Side-chain recognition between a nanobody and a Vibrio DUF2799 protein

The starting design is a nanobody (VHH) of 115 residues, set against a largely helical surface of a DUF2799 domain-containing protein from Vibrio. The target sequence may be a single domain of that protein. All structures and binding effects here are model predictions, and experiments might show otherwise.

Target: MSWQQFGEQWALKGYVVEPETKLRSKIPDVTTSQYKAYLKGYQEGKSEYCKQDPFVLGRNGKIYYGICNEIDRMYLDEYWRGKNARAKR

Starting design: QVQLQESGGGLVQPGGSLRLSCAASGSPVSDYDMGWYRQPPGKQREWVATIFRPDLILYADSVKGRFAISRDNAKNTVYLQMNDLKPEDTAVYYCNAYSDSENSWGQGTQVTVSS

The two are predicted to dock like this:
């Protein structure tokens, strides 16, 4: 899989972006070009991840790491509304 | 802290296969990004493959299609299946467990590919 595909999959799992320095501590050979490809894929995956309904995400008991907060200011509130609804079931 | 112990290295002919094991203790492997690295004779240690949490896998280009990394959480063990081995795969292979608070290494296992 390419670095762009890897970044996309990372965001689709709901994870916040991996900083370049932290990625280099695991994979010393990663190039700036490869990290930029990771970031491009990450932004694409983040855009797609954030289309899902945060209420449903919370109601299904999924962990939300905050990846969509800057895109949709109400996302976190809706997530917690779903989590609260789950607790009442 | 996690402790890591590699096994499964040895001498093999070109085209052969080996399976390396990395047995972990002290912490679950699922709490880490788990990786394989190798150090060829006279060269710097190089990255081979990683399972990023929870299950994203990435390979170095030199081993893609020939090596397969896997994890068995029940046995707390990570594997590296190495197929179609070549003389340039000769190295000491190291297992690594990485998290925000920990970067742990095994002692390594020697793999020698020679006719």
């Amino acid at each position: 899989m390419s670095w762009q595909q890897f970044g996309e999959q990372w965001a689709l799992k709901g994870y916040v972006v991996e900083p370049e320095t932290k990625l280099r501590s695991k994979i010393p050979d990663v190039t700036t070009s490869q990290y930029k490809a990771y970031l491009k894929g990450y932004q694409e995956g983040k855009s797609e991840y954030c289309k899902q309904d945060p209420f449903v995400l919370g109601r299904n008991g999924k962990i939300y790491y905050g990846i969509c907060n800057e895109i949709d200011r109400m996302y976190l509130d809706e997530y917690w509304r779903g989590k609260n609804a789950r607790a009442k079931r | 802290q996690v402790q890591l112990q590699e096994s499964g290295g040895g001498l093999v002919q070109p085209g052969g296969s080996l399976r390396l094991s990395c047995a972990a203790s002290g912490s679950p492997v699922s709490d880490y990004d788990m990786g394989w690295y190798r150090q060829p004779p006279g060269k710097q240690r190089e990255w081979v493959a990683t399972i990023f949490r929870p299950d994203l896998i990435l390979y170095a280009d030199s081993v893609k299609g020939r090596f397969a990394i896997s994890r068995d959480n029940a046995k707390n063990t990570v594997y590296l299946q190495m197929n179609d081995l070549k003389p340039e795969d000769t190295a000491v292979y190291y297992c690594n467990a990485y998290s925000d608070s920990e970067n742990s290494w095994g002692q390594g296992t020697q793999v020698t590919v020679s006719s």

Numbering is sequential along each chain and follows no antibody scheme. In the binder's CDR2, Phe52 lies against target Phe6, Trp10, Leu23, Lys26 and Ile27, with Pro54, Leu56 and Leu58 covering neighbouring surface. Binder Asp33, Asp55 and Asp100 form salt bridges with target Lys26, Lys13 and Lys22, respectively. Binder Tyr37 hydrogen-bonds to the backbone of target Lys26, and binder Tyr98 to target Ser25. Each step makes replacements in the template, the best design so far, and is judged against it.

1. With p.Pro54Val in CDR2, engagement with the target likely intensifies. Proline rests only on target Tyr15, whereas valine also reaches target Trp10, and binder Asp33 settles against target Lys26. A branched hydrocarbon side chain plausibly fits these aromatic rings better than proline does. Val54 enters the template.

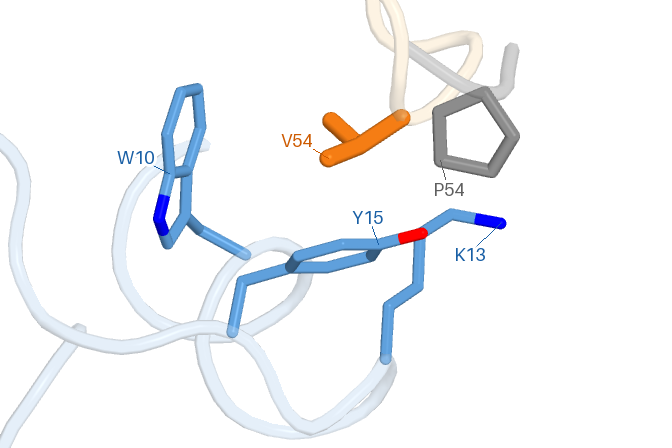
The p.Pro54Val replacement, with the old side chain in gray, the new one in orange, and target Trp10, Lys13 and Tyr15 in blue. Only one of the repeated predictions is pictured each time, with dashes for its possible hydrogen bonds; the text goes by what most predictions agree on, which may be fewer bonds.

2. The p.Leu56Trp variant, also in CDR2, brings no predicted gain or loss. Leucine lies along target Phe6, Gln9, Trp10 and Lys13. Tryptophan keeps Phe6 but turns toward Met1, Ser2 and Trp3 at the target's N-terminus, while binder Val54 loses target Tyr15. One patch seems to be traded for another of similar worth, and the template stands.

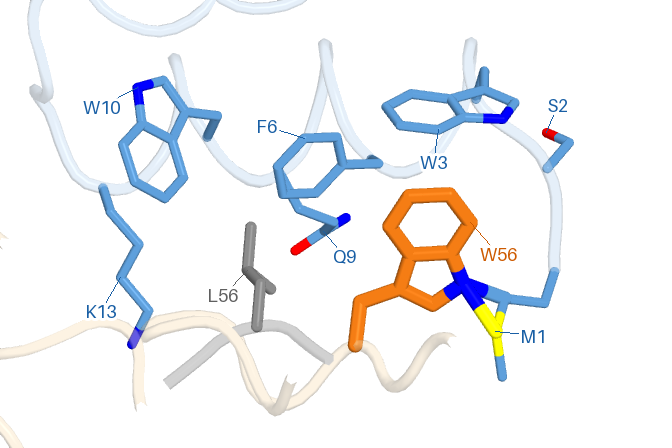
The p.Leu56Trp replacement with target Met1, Ser2, Trp3, Phe6, Gln9, Trp10 and Lys13.

3. With the template as baseline, combining p.Asp33Asn, p.Val54Ala and p.Leu56Ala lowers predicted affinity. In CDR1, neutral Asn33 gives up the salt bridge to target Lys26. Ala54 still meets target Trp10 and Tyr15, but Ala56 touches only target Met1 and Phe6. Lost charge pairing and reduced nonpolar bulk could both contribute, and the step cannot separate them.

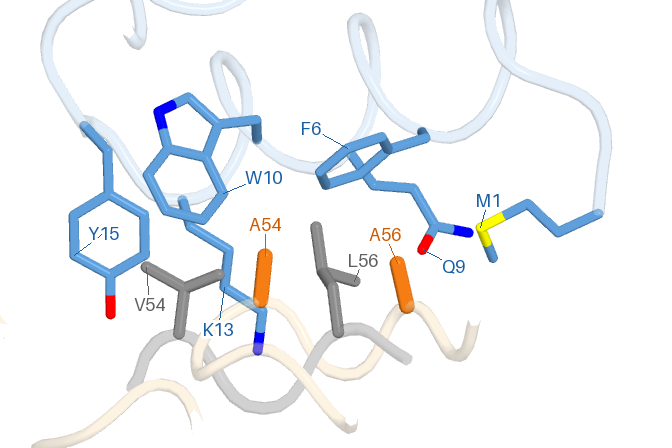
The p.Leu56Ala and p.Val54Ala replacements with target Met1, Phe6, Gln9, Trp10, Lys13 and Tyr15.

4. The variant carrying p.Thr50Tyr, p.Leu56Val and p.Tyr98Glu is probably a worse binder. In CDR2, Tyr50 leans on target Lys26, where threonine only grazed Ile27, and Val56 meets just target Met1 and Phe6. In CDR3, Glu98 stays beside target Lys26 but lacks the tyrosine's hydrogen bond to Ser25. The losses may outweigh the new contacts, and none of these replacements is kept.

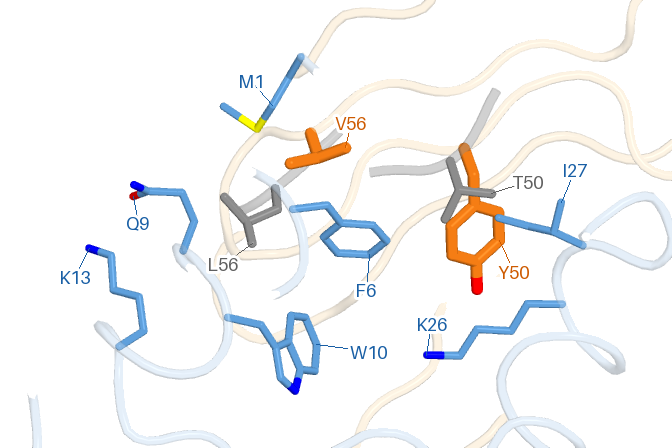
The p.Leu56Val and p.Thr50Tyr replacements with target Met1, Phe6, Trp10, Lys26 and Ile27.

5. With p.Leu58Ala in CDR2, engagement likely fades sharply. Leucine covers target Trp3 and Phe6, while alanine touches Ile27 instead, and binder Leu56 slips off target Trp10 and Lys13. Binder Trp47 and Thr50 gain hydrogen bonds to the backbone of target Lys26, but these apparently cannot make up for the aromatic surface left uncovered.

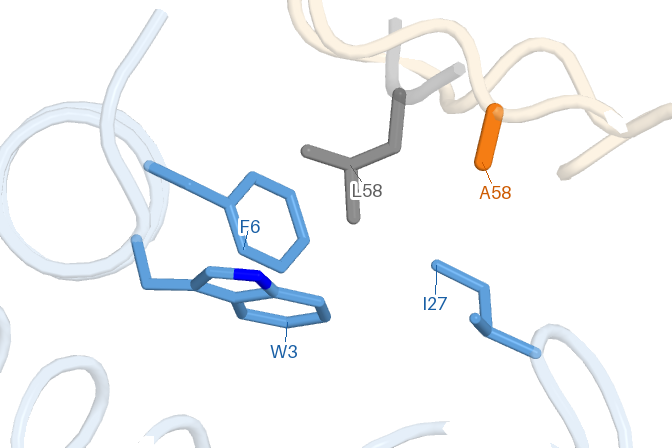
The p.Leu58Ala replacement with target Trp3, Phe6 and Ile27.

6. The variant joining p.Leu56Trp, p.Leu58Ala and p.Asn103Ser is predicted to bind better, and becomes the template. The pose shifts, with Trp56 spanning target Met1, Ser2, Trp3 and Phe6, and Ala58 touching target Ile27. Binder Trp47 and Thr50 hydrogen-bond to the backbone of target Lys26, while the bonds from binder Tyr37 and Tyr98 disappear. CDR3 position 103 makes no lasting contact with either side chain.

Neither CDR2 replacement helps alone, so the two may be complementary, with the large indole covering the surface that Leu58 vacates. A contribution from Ser103 cannot be excluded.

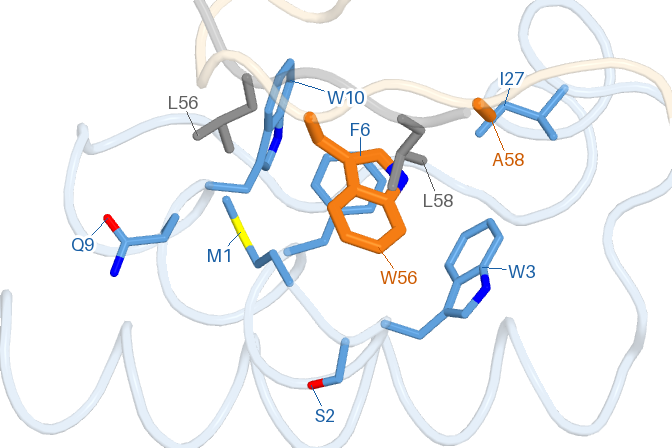
The p.Leu56Trp and p.Leu58Ala replacements with target Met1, Ser2, Trp3, Phe6 and Ile27.

7. Against this template, p.Trp56Leu greatly lowers predicted affinity. Leucine keeps target Met1 and Phe6 but does not reach Ser2 or Trp3. This reversion isolates the tryptophan: of no net benefit beside Leu58, it matters greatly beside Ala58, presumably because it now has to cover target Trp3.

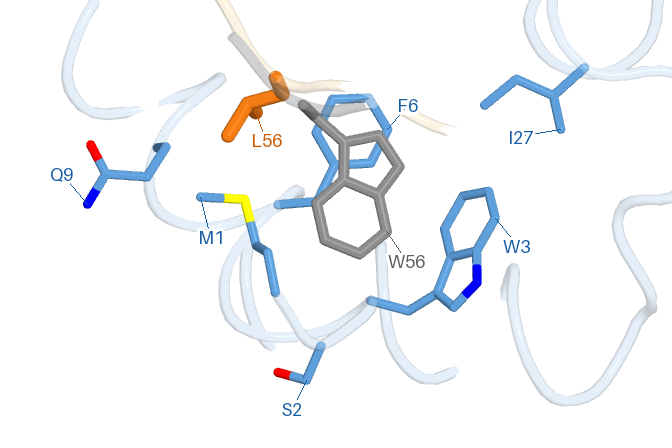
The p.Trp56Leu replacement with target Met1, Ser2, Trp3, Phe6, Gln9 and Ile27.

8. The p.Arg53Tyr variant, in CDR2, is probably a much worse binder. The template's arginine lies against target Trp10 and Tyr15, despite the nearby positive charge of target Lys26. With tyrosine, no reliable binding geometry emerges. Arginine's long chain and flat cationic tip often pair well with aromatic rings, and a stiffer, neutral side chain may be unable to reproduce that fit.

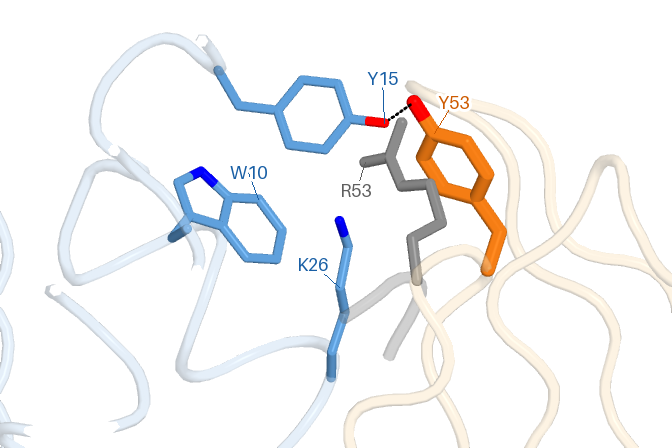
The p.Arg53Tyr replacement with target Trp10, Tyr15 and Lys26.

9. With p.Thr50Tyr, p.Phe52Tyr and p.Trp56Leu together, engagement likely fades sharply. The complex is too uncertain for new contacts to be read. The replacements disturb Thr50's bond to the backbone of target Lys26, add a hydroxyl to the closely surrounded Phe52, and remove Trp56. The last is costly by itself, so the two tyrosines cannot be judged individually.

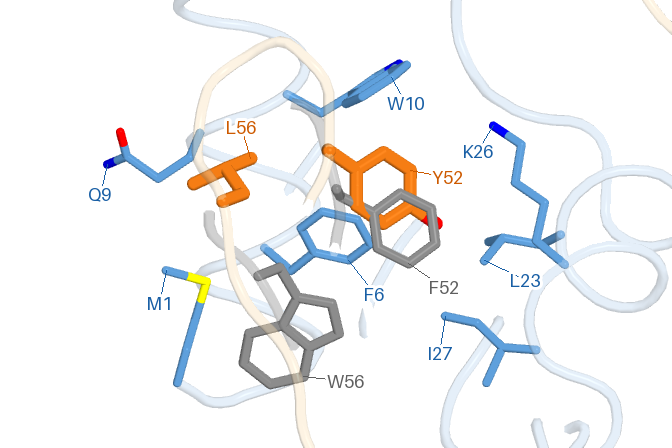
The p.Phe52Tyr and p.Trp56Leu replacements with target Met1, Phe6, Trp10, Leu23, Lys26 and Ile27.

10. The p.Trp56Val variant is expected to bind worse, and is dropped. Like leucine, valine touches target Met1 and Phe6 but misses Ser2 and Trp3, again suggesting that reach matters here. The contacts do not explain why valine costs less than leucine.

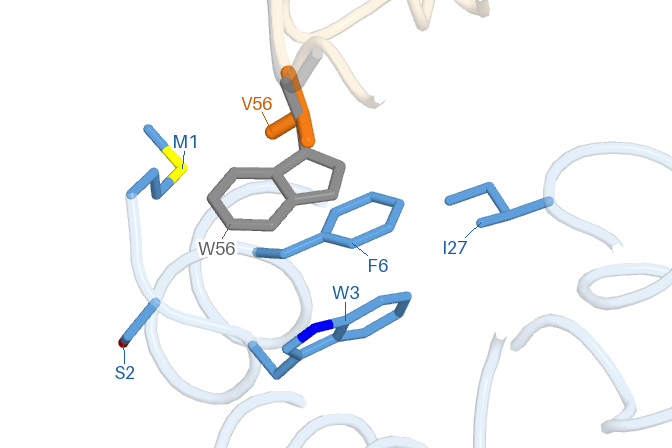
The p.Trp56Val replacement with target Met1, Ser2, Trp3, Phe6 and Ile27.

11. Relative to the template, combining p.Phe52Tyr, p.Val54Tyr and p.Trp56Met greatly lowers predicted affinity. No dependable pose is found. In the template, Val54 sits among target Phe6, Gln9, Trp10, Lys13 and Tyr15, where a tyrosine might be crowded. Phe52 and Trp56 are central to the same nonpolar surface, so any of the replacements could be responsible.

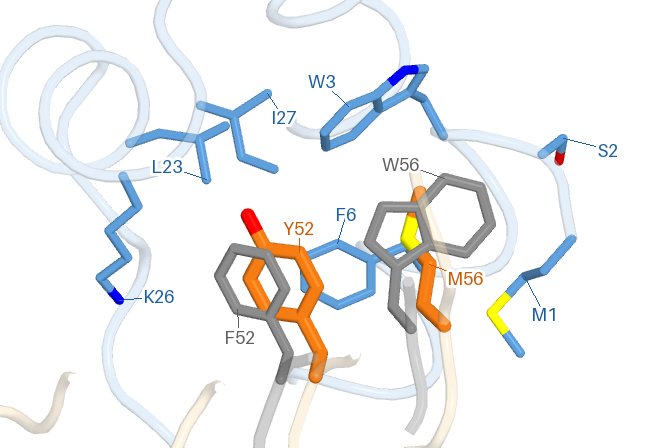
The p.Phe52Tyr and p.Trp56Met replacements with target Met1, Trp3, Phe6, Leu23, Lys26 and Ile27.

12. The p.Phe52Pro variant is probably a worse binder. Phenylalanine reaches across target Phe6, Trp10, Leu23, Lys26 and Ile27, whereas proline retains only Phe6. Binder Trp47 also loses its bond to the backbone of target Lys26. The phenyl ring appears to fill the space between two helical stretches of the target, which proline is too small to do.

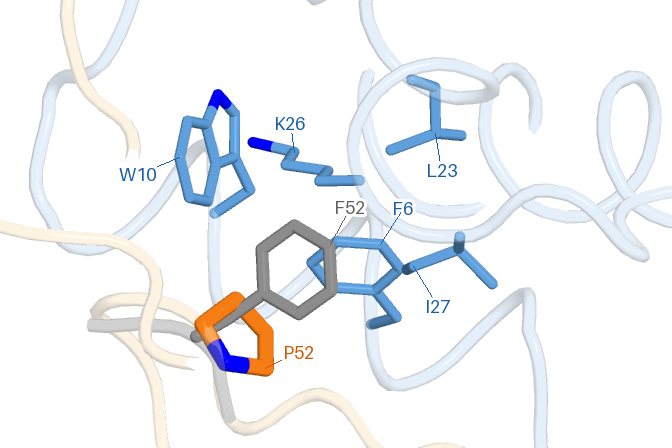
The p.Phe52Pro replacement with target Phe6, Trp10, Leu23, Lys26 and Ile27.

13. With p.Arg53Pro, engagement likely fades sharply. The binder can no longer be placed with any certainty. Proline removes the long side chain that lay on target Trp10 and Tyr15, and may also distort the CDR2 backbone. As with tyrosine, removing the like charge near target Lys26 brings no net benefit.

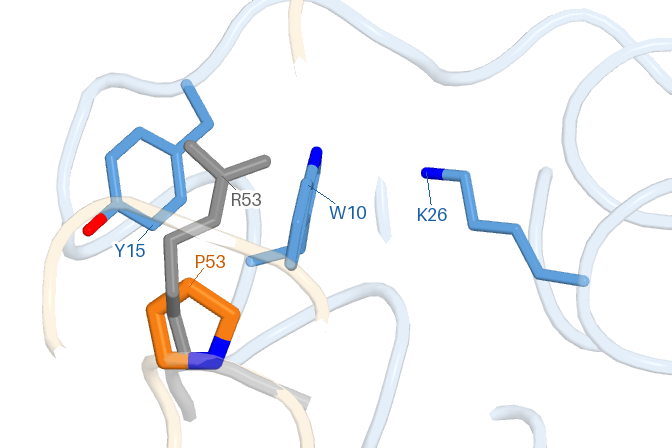
The p.Arg53Pro replacement with target Trp10, Tyr15 and Lys26.

14. The p.Ile57Thr variant is predicted to bind better, and is carried forward. This CDR2 position lies between Trp56 and Ala58, yet neither isoleucine nor threonine makes a persistent contact with the target. The contacts therefore do not explain the gain, although a smaller, more polar residue might influence how the loop presents its neighbours.

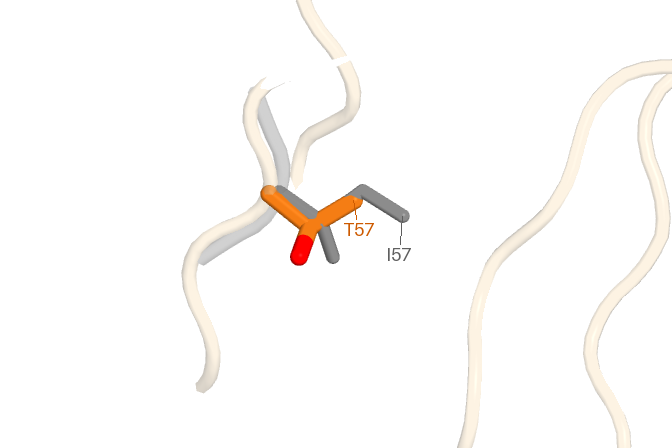
The p.Ile57Thr replacement, with no target residue near enough to be drawn.

15. With the Thr57 template as baseline, p.Arg53Tyr greatly lowers predicted affinity. Arginine still rests on target Trp10 and Tyr15 in this template, and tyrosine again yields no trustworthy complex. The agreement with step 8 suggests that the preference for arginine holds with either residue at position 57.

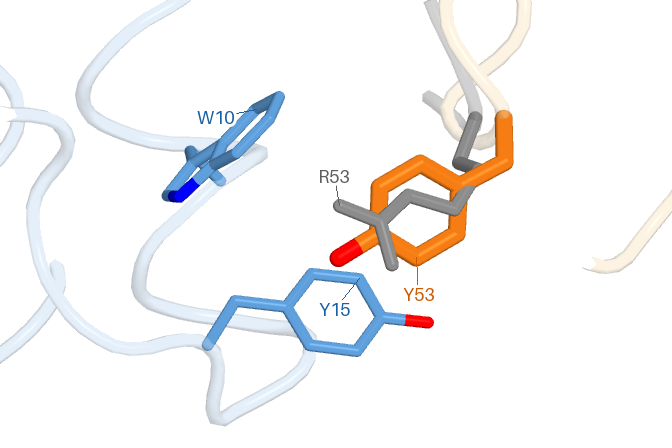
The p.Arg53Tyr replacement with target Trp10 and Tyr15.

16. The variant carrying p.Val54Thr, p.Tyr59Lys and p.Tyr98Glu is probably a much worse binder. Threonine resembles valine in shape but is polar, and it keeps only target Trp10, losing Phe6, Gln9, Lys13 and Tyr15. In CDR2, Lys59 forms no stable contact where tyrosine brushed target Asp29. Glu98 scarcely meets target Lys26, on which tyrosine rested. Neither new charge finds a salt bridge, and the loss of packing may be shared among positions.

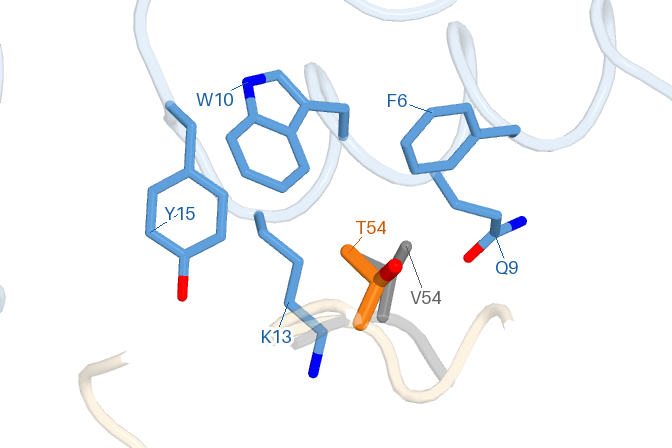
The p.Val54Thr replacement with target Phe6, Gln9, Trp10, Lys13 and Tyr15.

17. With p.Arg53Val, p.Tyr98Trp and p.Asp100Met together, engagement likely fades sharply. Val53 still touches target Trp10 and Tyr15, and Trp98 still lies on target Lys26. In CDR3, Met100 only skims target Lys22, and the aspartate's salt bridge is gone. That lost pair is the most visible cost, but valine may also be a poor substitute for arginine, and the effects are not separated.

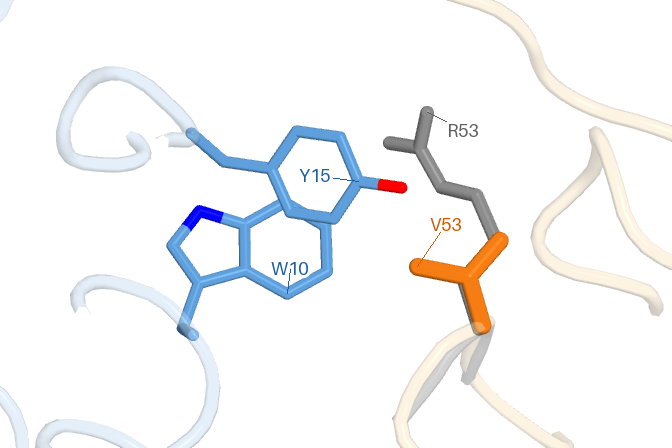
The p.Arg53Val replacement with target Trp10 and Tyr15.

18. The p.Asp33Ser variant is expected to bind far worse, and is dropped. In the template, Asp33 both rests against target Lys26 and forms a salt bridge with it. Serine is shorter and uncharged, and leaves no convincing pose. Together with the asparagine variant of step 3, this suggests that the carboxylate helps anchor the binder.

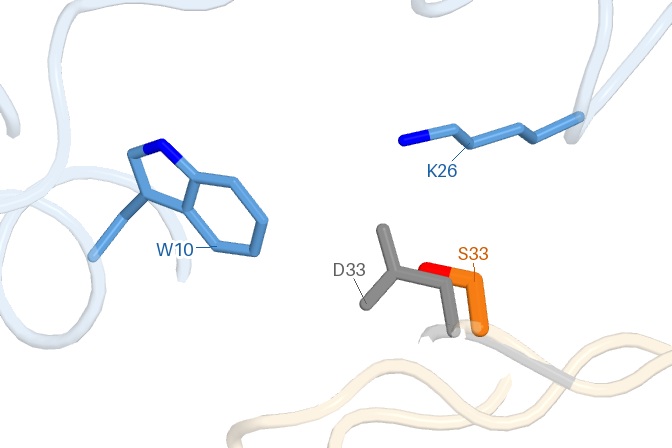
The p.Asp33Ser replacement with target Trp10 and Lys26.

The best design is the template established in step 14, carrying p.Pro54Val, p.Leu56Trp, p.Ile57Thr, p.Leu58Ala and p.Asn103Ser. It is predicted to bind far better than the starting design, and its interface is modelled with confidence.

Final design: QVQLQESGGGLVQPGGSLRLSCAASGSPVSDYDMGWYRQPPGKQREWVATIFRVDWTAYADSVKGRFAISRDNAKNTVYLQMNDLKPEDTAVYYCNAYSDSESSWGQGTQVTVSS

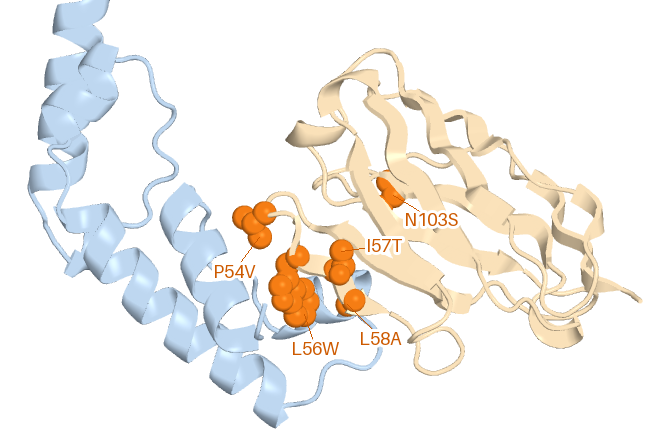
The whole final complex, with the target in pale blue, the binder in pale orange, and side chains that differ from the start as orange spheres.

The predictions favor a binder that covers the target's aromatic surface with a closely fitted CDR2. Binder position 52 suits a phenyl ring reaching from target Phe6 and Trp10 to Leu23 and Ile27. Position 53 prefers arginine against target Trp10 and Tyr15, and position 54 a compact, branched, nonpolar side chain beside it. Tryptophan at 56, paired with alanine at 58, covers target Met1, Trp3, Phe6 and Ile27 and hydrogen-bonds to the Met1 backbone. Threonine is favored over isoleucine at 57, for reasons the contacts leave open.

Around this core, the predictions favor a carboxylate at binder position 33 for target Lys26, with Trp47 and Thr50 bonding to that lysine's backbone. Binder Tyr98 on target Lys26 and the salt bridge from binder Asp100 to target Lys22 seem worth keeping, although neither is tested alone. The changes to avoid are neutralizing Asp33, putting tyrosine or proline in place of Arg53, shrinking Phe52, and leaving target Trp3 uncovered by using smaller side chains at both 56 and 58.